# Maturing a nanobody against a RelE-family toxin, one design at a time

The target is an mRNA interferase toxin of the RelE/StbE family, from the Parcubacteria group; the chain used may be one domain of it. Toxins of this family typically cut messenger RNA until a partner antitoxin neutralizes them. The binder is a nanobody, numbered sequentially along the chain shown.

Target sequence: MIAVHFKPTFVRQFKKLPSDLQDEVIEKIHEFKHSKNHKKLKVHKLRGALKNYYSFSIDYKNRIVFQYENNREVVFVYIGDHNIYR

Starting nanobody: QVKLEESGGGSVQTGGSLRLTCAASGRTDDINVMGWFRQAPGKEREFVSGILKLLGIKGYADSVKGRFTISRDNAKNTVDLQMNSLKPEDTAIYYCAAPRLRGLRDGPSDYDYWGQGTQVTVSS

Co-folded model of the target and the binder:
């Protein structure tokens, strides 16, 4: 199982989400902790300025961005619409 | 199976303090929220406080804000409710509860697991 840590910015963003999306995020985080689910979550490495970051899908619009600390630990840094962060 | 157990209930005078503890045991890996509800005689269960343990997000009913503090101890797998400045109106059976894979809610129908309750009595 992968250990998940959260940056304060992630927590603030989570609090602003609608309740139904918060529930979906919680479900997807639990799925993410099991690496067998990473393919269906579309876990992938980001490019360019975010080259040390990874992302996975919550739904068709929203994503989580994270970074590995090591093979078994990650830090979640962003959640929201992937089209609006730059 | 998940089991929730409350402790720390008792009797105190108005203005006193009590600390309730909820311990979770069994298959707890999908328990991410712990909530406290209370039920006075002849009334429905009402939300008191809750914590989304994964993110450290806390909630309080308006009637207890500033007097009650919820906290977690991940090492002990417990959630505590520190109750200060207690009033006779706080007299109730206090229940610990948890939903499955949901965020923090204030409705009892959103909660799947319940403890047996602990009595809190606040005398004049």
């Amino acid at each position: 199982m992968i250990a998940v840590h959260f940056k304060p910015t992630f927590v603030r963003q989570f609090k602003k989400l609608p309740s139904d999306l918060q529930d979906e995020v919680i479900e997807k985080i639990h799925e993410f902790k099991h690496s067998k689910n990473h393919k269906k979550l579309k876990v992938h490495k980001l490019r360019g300025a975010l080259k040390n970051y990874y992302s996975f899908s919550i739904d068709y619009k929203n994503r989580i961005v994270f970074q590995y600390e090591n093979n078994r630990e990650v830090v979640f840094v962003y959640i929201g619409d992937h089209n609006i962060y730059r | 199976q998940v089991k929730l157990e409350e402790s720390g209930g008792g009797s105190v005078q108005t203005g006193g303090s009590l600390r309730l503890t909820c311990a979770a045991s069994g298959r707890t890996d999908d328990i991410n929220v712990m909530g406290w509800f209370r039920q006075a005689p002849g009334k429905e269960r009402e939300f008191v406080s809750g914590i989304l343990k994964l993110l450290g997000i806390k909630g309080y009913a308006d009637s207890v804000k500033g007097r009650f503090t919820i906290s977690r101890d991940n090492a002990k797998n417990t959630v505590d409710l520190q109750m200060n400045s207690l009033k006779p109106e706080d007299t109730a059976i206090y229940y610990c509860a948890a939903p499955r894979l949901r965020g923090l809610r204030d409705g009892p129908s959103d909660y799947d697991y319940w403890g047996q309750g602990t009595q809190v009595t606040v005398s004049s």

Every structure and every outcome below is computed, not measured, so real binding could turn out differently.

In the starting model, the nanobody sits mainly on the target's helices. Its CDR2 supplies a greasy patch: Leu52 lies against target Phe14 and Ile26, Leu54 against Phe6 and Ile29, Leu55 against Phe6, Phe10 and Phe14, and Ile57 against Val11, Phe14 and Lys15. Its CDR3 brings Leu101 to target His30 and gathers around target Asp23: Arg102 rests against it, Gly103 hydrogen-bonds to it through the backbone, and Arg105 forms a salt bridge with it.

Each design below edits the running best, which at first is the starting nanobody. Edits are kept only when the design is predicted to improve on it.

## L52G, L55A and L101F

This design trims two CDR2 leucines, to glycine and alanine, and puts phenylalanine at CDR3 position 101. Predicted binding is weaker, and the running best stays. Leu52 and Leu55 cover target Phe14 together, with Ile26, Phe6 and Phe10 around it, while Leu101 meets His30. The model gives no dependable placement for the replacements. Lost greasy surface in CDR2 is a likely factor, though the three edits can't be separated.

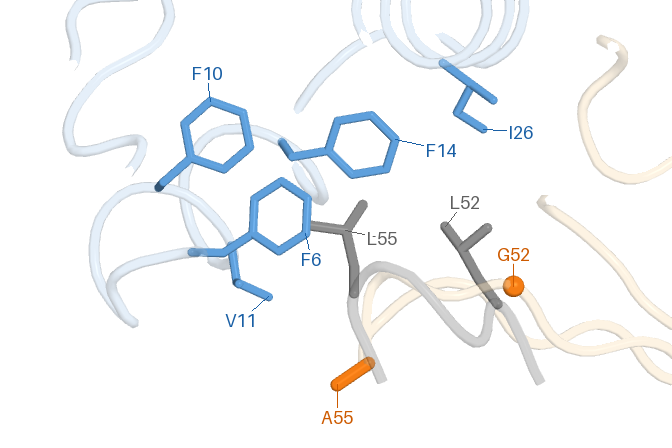
L52G and L55A near target Phe6, Phe10, Phe14 and Ile26, with old side chains in gray, new ones in orange and target residues in blue. Here and below, any dashes link polar atoms that lie close in one sampled model; the description keeps to bonds found in a majority of the models.

## L55Y and R102S

Here CDR2 Leu55 becomes tyrosine and CDR3 Arg102 becomes serine. The result is a predicted loss, so neither edit is carried forward. Leu55 had nestled among three target phenylalanines, and Arg102 had rested against Asp23. Neither new residue is placed reliably. Serine has no positive charge to offer Asp23, which may contribute, but the tyrosine could equally be at fault.

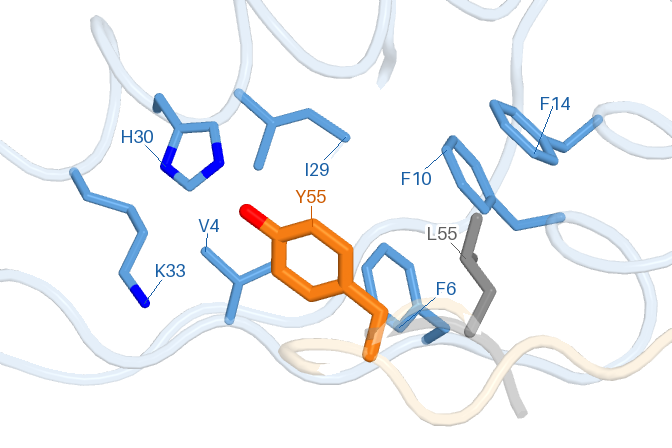
L55Y near target Phe6, Phe10 and Phe14.

## L54F, I57Y and R105L

Two CDR2 residues become aromatic, and CDR3 Arg105 becomes leucine. Predicted affinity is lower than the running best's, which remains unchanged. The original Leu54 touches target Phe6 and Ile29, Ile57 touches Val11, Phe14 and Lys15, and Arg105 pairs with Asp23. The new contacts can't be read with confidence. Leucine can't form a salt bridge, so losing that charge probably hurts; the share of the two aromatic edits is unknown.

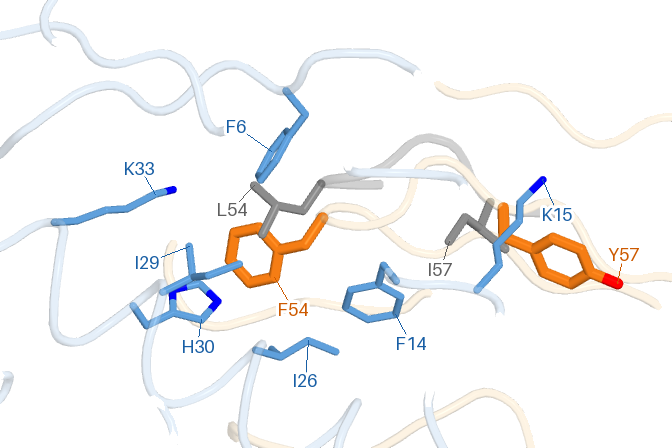
L54F and I57Y laid onto the earlier design's pose, near target Phe6, Phe14, Lys15 and Ile29.

## I31V and N32S

Both edits fall in CDR1, where isoleucine becomes valine and asparagine becomes serine. Predicted binding is weaker, and both edits are dropped. Ile31 has no steady contact with the target, and Asn32 only grazes Ile26 and His30. With so little contact to begin with, and no clear placement afterward, the structure doesn't explain the loss.

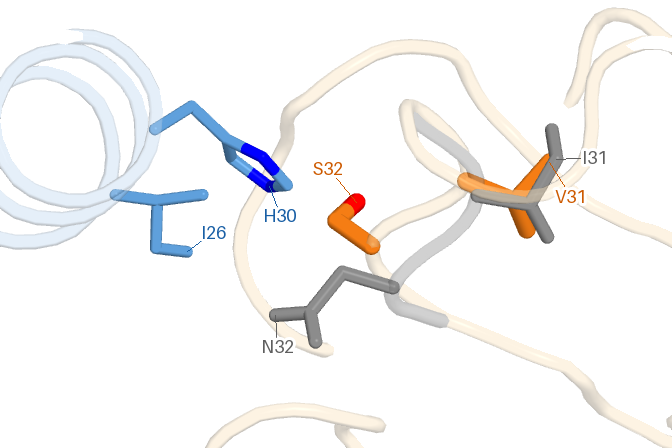
I31V and N32S near target Ile26 and His30.

## V33T

This single CDR1 edit swaps valine for threonine, a side chain of similar size with a hydroxyl group. It brings a predicted gain, and Thr33 joins the running best. Neither residue touches the target steadily, so the contacts offer no reason. The benefit, if real, must be indirect.

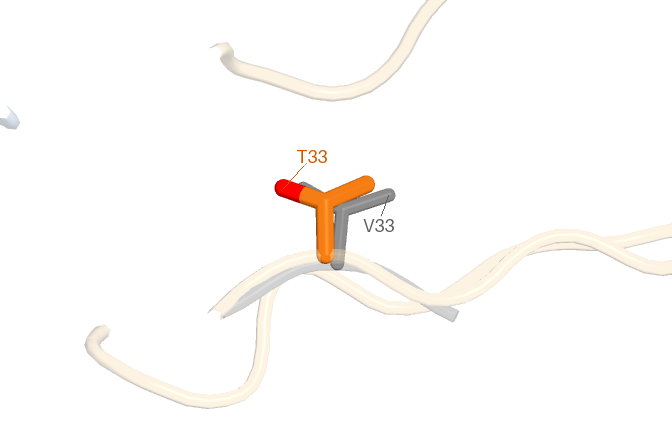
V33T, with no target residue close enough to be drawn.

## L54P and L101I

Proline replaces CDR2 Leu54, and isoleucine replaces CDR3 Leu101. The model predicts a loss, leaving the running best as it was. Leu54 had covered target Phe6 and Ile29, and Leu101 had met His30; neither replacement has a trustworthy position. Proline is rigid and may disturb the CDR2 loop, but the pair doesn't show which edit costs more.

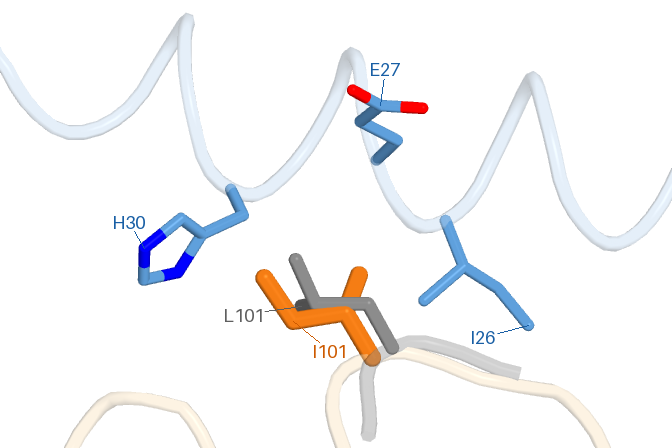
L101I near target Ile26, Glu27 and His30.

## R100I, G103A and R105K

Three CDR3 residues change: Arg100 to isoleucine, Gly103 to alanine and Arg105 to lysine. Predicted binding is stronger, and all three edits are kept. Position 100 touches nothing steadily before or after. Ala103 keeps the backbone hydrogen bond to target Asp23 and adds contact with Gln22. Lys105 keeps both the salt bridge with Asp23 and a hydrogen bond to the backbone of Ser19, and gains another hydrogen bond to Ser19. These additions may help, but the gain belongs to the group.

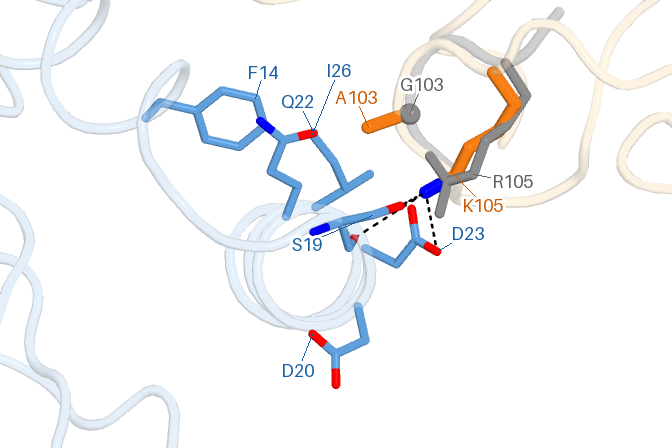
G103A and R105K near target Ser19, Gln22 and Asp23.

## L54I and D110A

CDR2 Leu54 becomes isoleucine, while CDR3 Asp110 becomes alanine. The design shows a predicted gain, so Ile54 and Ala110 enter the running best. Ile54 still lies against target Phe6 and Ile29, as leucine did, and position 110 has no steady contact in either version. The contact list therefore doesn't account for the improvement.

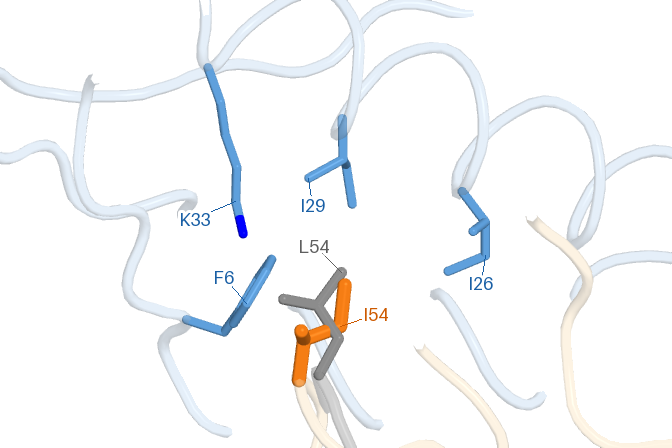
L54I near target Phe6 and Ile29.

## L52F, L101V and A103W

Phenylalanine replaces CDR2 Leu52, and in CDR3 valine replaces Leu101 and tryptophan replaces Ala103. The predicted loss is large, and nothing is kept. Leu52 had covered target Phe14 and Ile26, Leu101 had covered Ile26 and His30, and Ala103 had sat by Gln22 with its backbone bonded to Asp23. None of the new residues is placed convincingly. Tryptophan is far bulkier than alanine and may crowd this close spot, though the other edits share the blame.

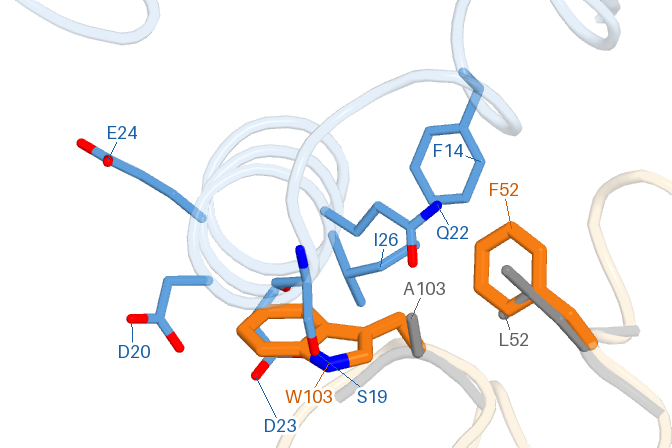
L52F and A103W laid onto the earlier design's pose, near target Phe14, Gln22, Asp23 and Ile26.

## D30M and L101K

CDR1 Asp30 becomes methionine, and CDR3 Leu101 becomes lysine. Predicted affinity drops, so the running best stands. Asp30's hydrogen bond to target His30 disappears, leaving Met30 just skimming that residue. Lys101 loses leucine's firm contact with Ile26 and His30. Nearby Asn32 gains a hydrogen bond and closer contact with His30, evidently not enough to compensate. A charged lysine is probably a poor stand-in for leucine beside Ile26.

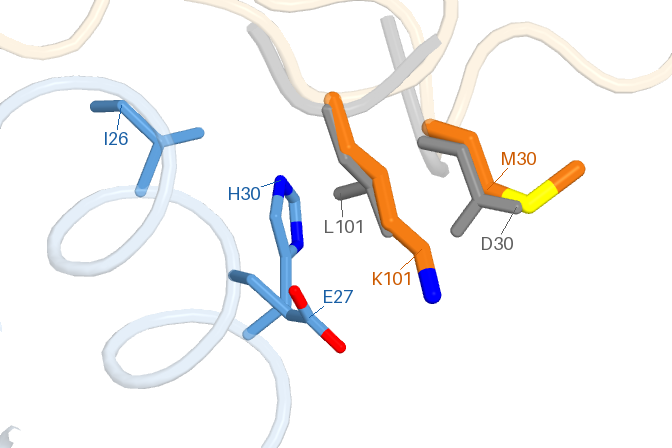
D30M and L101K near target Ile26, Glu27 and His30.

## D29E and I57K

Glutamate replaces CDR1 Asp29, and lysine replaces CDR2 Ile57. This gives a large predicted loss, and both edits are discarded. Asp29 only brushes target His30, whereas Ile57 is well engaged with Val11, Phe14 and Lys15. Neither newcomer has a clear pose. Placing a positive charge near the target's own Lys15 is a plausible cost, although D29E isn't ruled out.

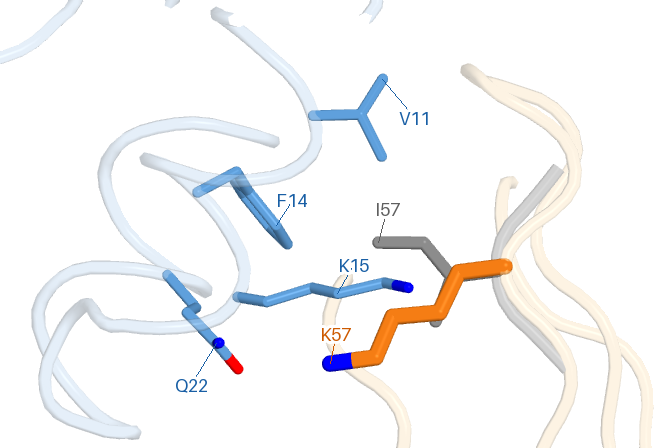
I57K laid onto the earlier design's pose, near target Val11, Phe14 and Lys15.

## I31V

This CDR1 edit, seen earlier beside N32S, now stands alone. Predicted binding is essentially unchanged, and the running best keeps Ile31. Neither side chain makes steady contact with the target, which fits the flat result. It also hints that N32S carried most of the earlier loss, although the background has since changed.

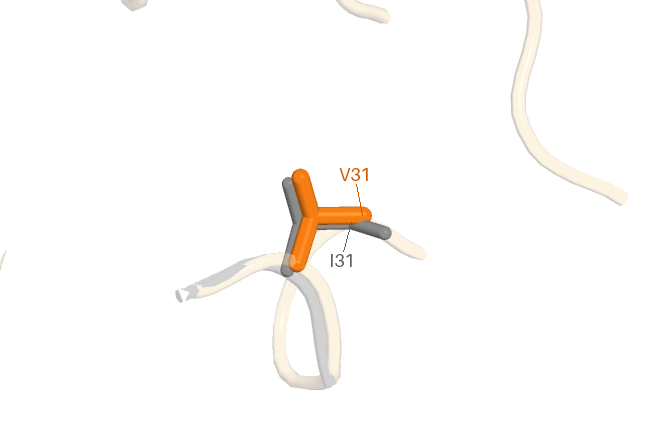
I31V, with no target residue close enough to be drawn.

## N32L, I57E and A103R

The edits put leucine at CDR1 position 32, glutamate at CDR2 position 57 and arginine at CDR3 position 103. Predicted binding is much weaker, and the running best is untouched. In it, Asn32 rests on target Ile26, Ile57 on Val11, Phe14 and Lys15, and Ala103 beside Gln22 with its backbone bond to Asp23. The replacements have no reliable placement. Glutamate's charge suits the greasy neighbors of position 57 poorly, which may be part of the cost.

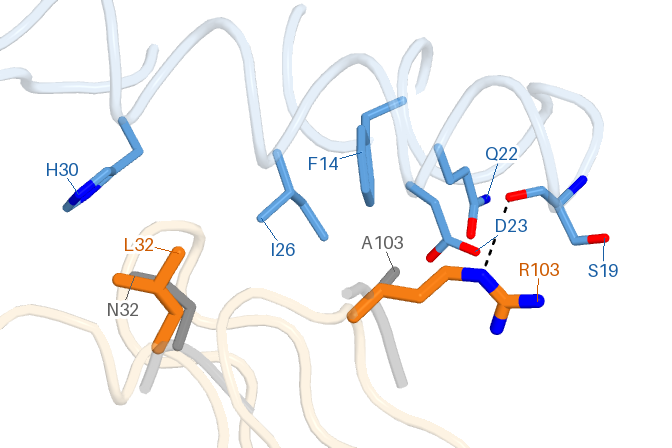
N32L and A103R near target Gln22, Asp23, Ile26 and His30.

## D29N and I54V

CDR1 Asp29 becomes asparagine, and CDR2 Ile54 becomes valine. The outcome is a predicted loss, and neither edit stays. Asn29 skims target His30 just as Asp29 did. Val54 still reaches Phe6 but no longer Ile29, and Leu101 loses its contact with Ile26. Valine's smaller side chain probably covers less of the greasy surface, though D29N could contribute.

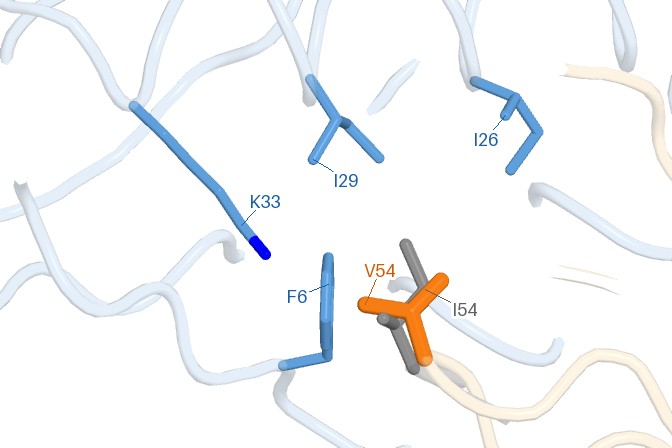
I54V near target Phe6, Ile26 and Ile29.

## L101Q

Glutamine replaces CDR3 Leu101, with no other edit. The predicted loss is large, and Leu101 stays. Leucine's firm contacts with target Ile26 and His30 give way to glancing ones with Asp23, Ile26 and Glu27. Asp30 also loses its hydrogen bond to His30, while Asn32 gains one. Because the edit is alone, the cost belongs to it: a polar side chain seems a poor substitute for leucine here.

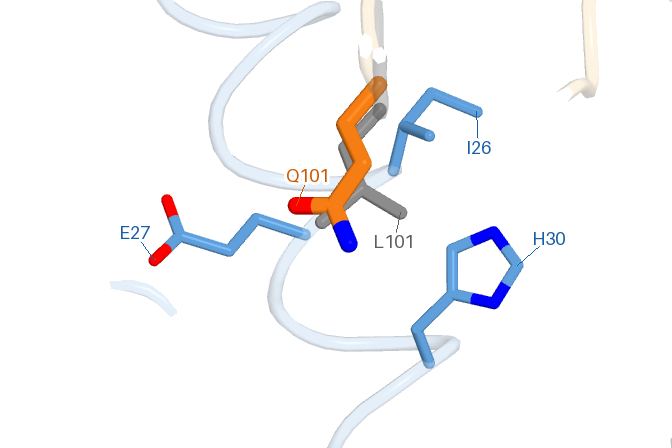
L101Q near target Ile26, Glu27 and His30.

## K105R

This single edit returns CDR3 Lys105 to arginine. Predicted affinity is lower, so lysine remains. Arg105 keeps the salt bridge with target Asp23 and still touches Ser19, but both of lysine's hydrogen bonds to Ser19 are gone. Positive charge alone thus appears insufficient, and the Ser19 bonds probably add something.

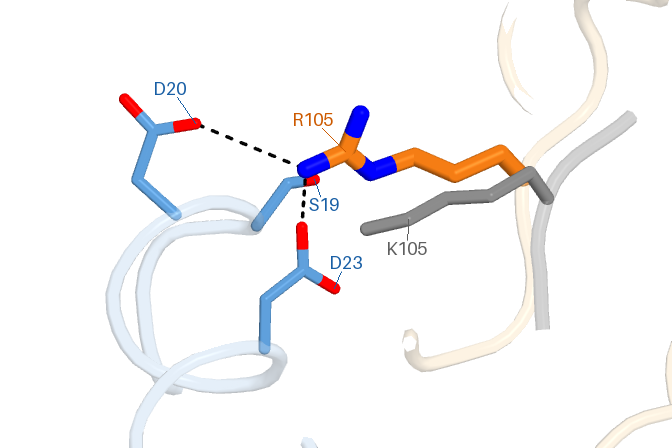
K105R near target Ser19 and Asp23.

## R102N

CDR3 Arg102 alone becomes asparagine. Predicted binding is far weaker, and arginine is retained. Arg102 lies against target Asp23, while Asn102 has no dependable pose. Asparagine is shorter and uncharged, so losing a positive partner for Asp23 is the likely reason.

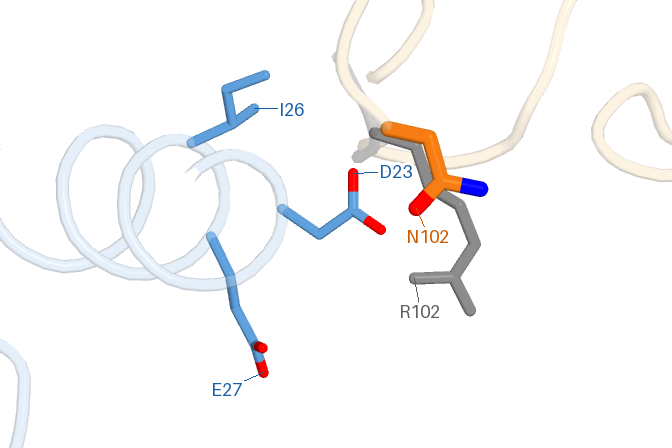
R102N near target Asp23, Ile26 and Glu27.

## D30G, K58T and G107S

Glycine replaces CDR1 Asp30, threonine replaces CDR2 Lys58 and serine replaces CDR3 Gly107. The model predicts a gain, and all three edits are carried forward. This comes despite losing Asp30's hydrogen bond to target His30, which Gly30 only skims. Positions 58 and 107 touch nothing steadily before or after. Leu101 shifts, giving up Ile26 and taking up Glu27. These contacts don't clearly explain the gain, and no single edit can claim it.

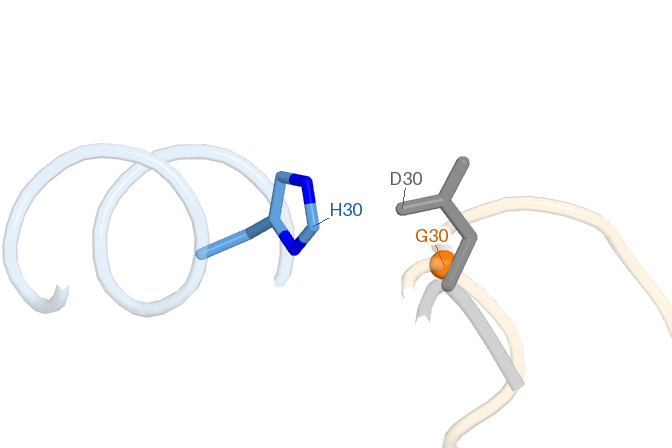
D30G near target His30.

## The best design

The overall best is this last design, which carries V33T, R100I, G103A, R105K, L54I, D110A, D30G, K58T and G107S. Its predicted binding is far stronger than the starting nanobody's, and its modelled interface is confident.

Final nanobody: QVKLEESGGGSVQTGGSLRLTCAASGRTDGINTMGWFRQAPGKEREFVSGILKILGITGYADSVKGRFTISRDNAKNTVDLQMNSLKPEDTAIYYCAAPILRALKDSPSAYDYWGQGTQVTVSS

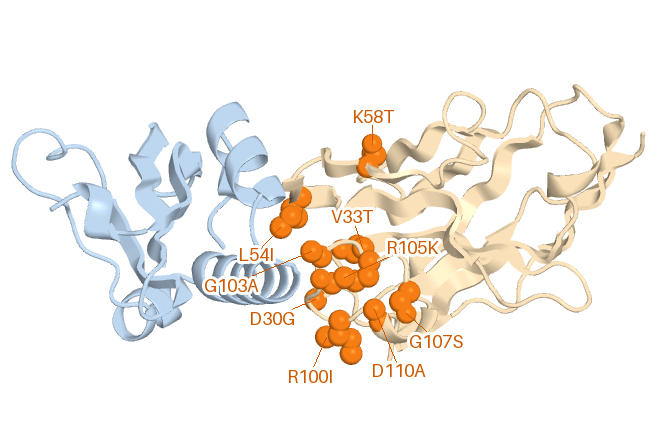
The whole final complex, with the target in pale blue, the nanobody in pale orange and the side chains that differ from the start as orange spheres.

## What this target wants from a binder

The predictions favor a greasy CDR2 ridge against the target's Phe6, Val11, Phe10, Phe14, Ile26 and Ile29. Leucine at 52 and 55 and isoleucine at 57 outlast every replacement, whether smaller, aromatic or charged, though always in designs with other edits. Position 54 accepts isoleucine in an improved design; proline, phenylalanine and valine there all come with losses, again in company.

In CDR3, leucine at 101 is favored beside His30. Glutamine alone is costly there, while phenylalanine, isoleucine, valine and lysine appear only in mixed designs that lose.

Around target Asp23, the predictions favor positive charge. Arginine at 102 is best supported, since asparagine alone brings a large loss. At 105, lysine is preferred to arginine, apparently for its added bonds to Ser19. Position 103 seems to want a small residue: alanine sits in an improved design, while tryptophan and arginine appear in heavily losing ones.

CDR1 is harder to read. Asp30's hydrogen bond to His30 looks dispensable, and V33T helps without touching the target. What to avoid, on this evidence, is polar or charged residues on the greasy ridge, bulk at 103, and the loss of positive charge facing Asp23.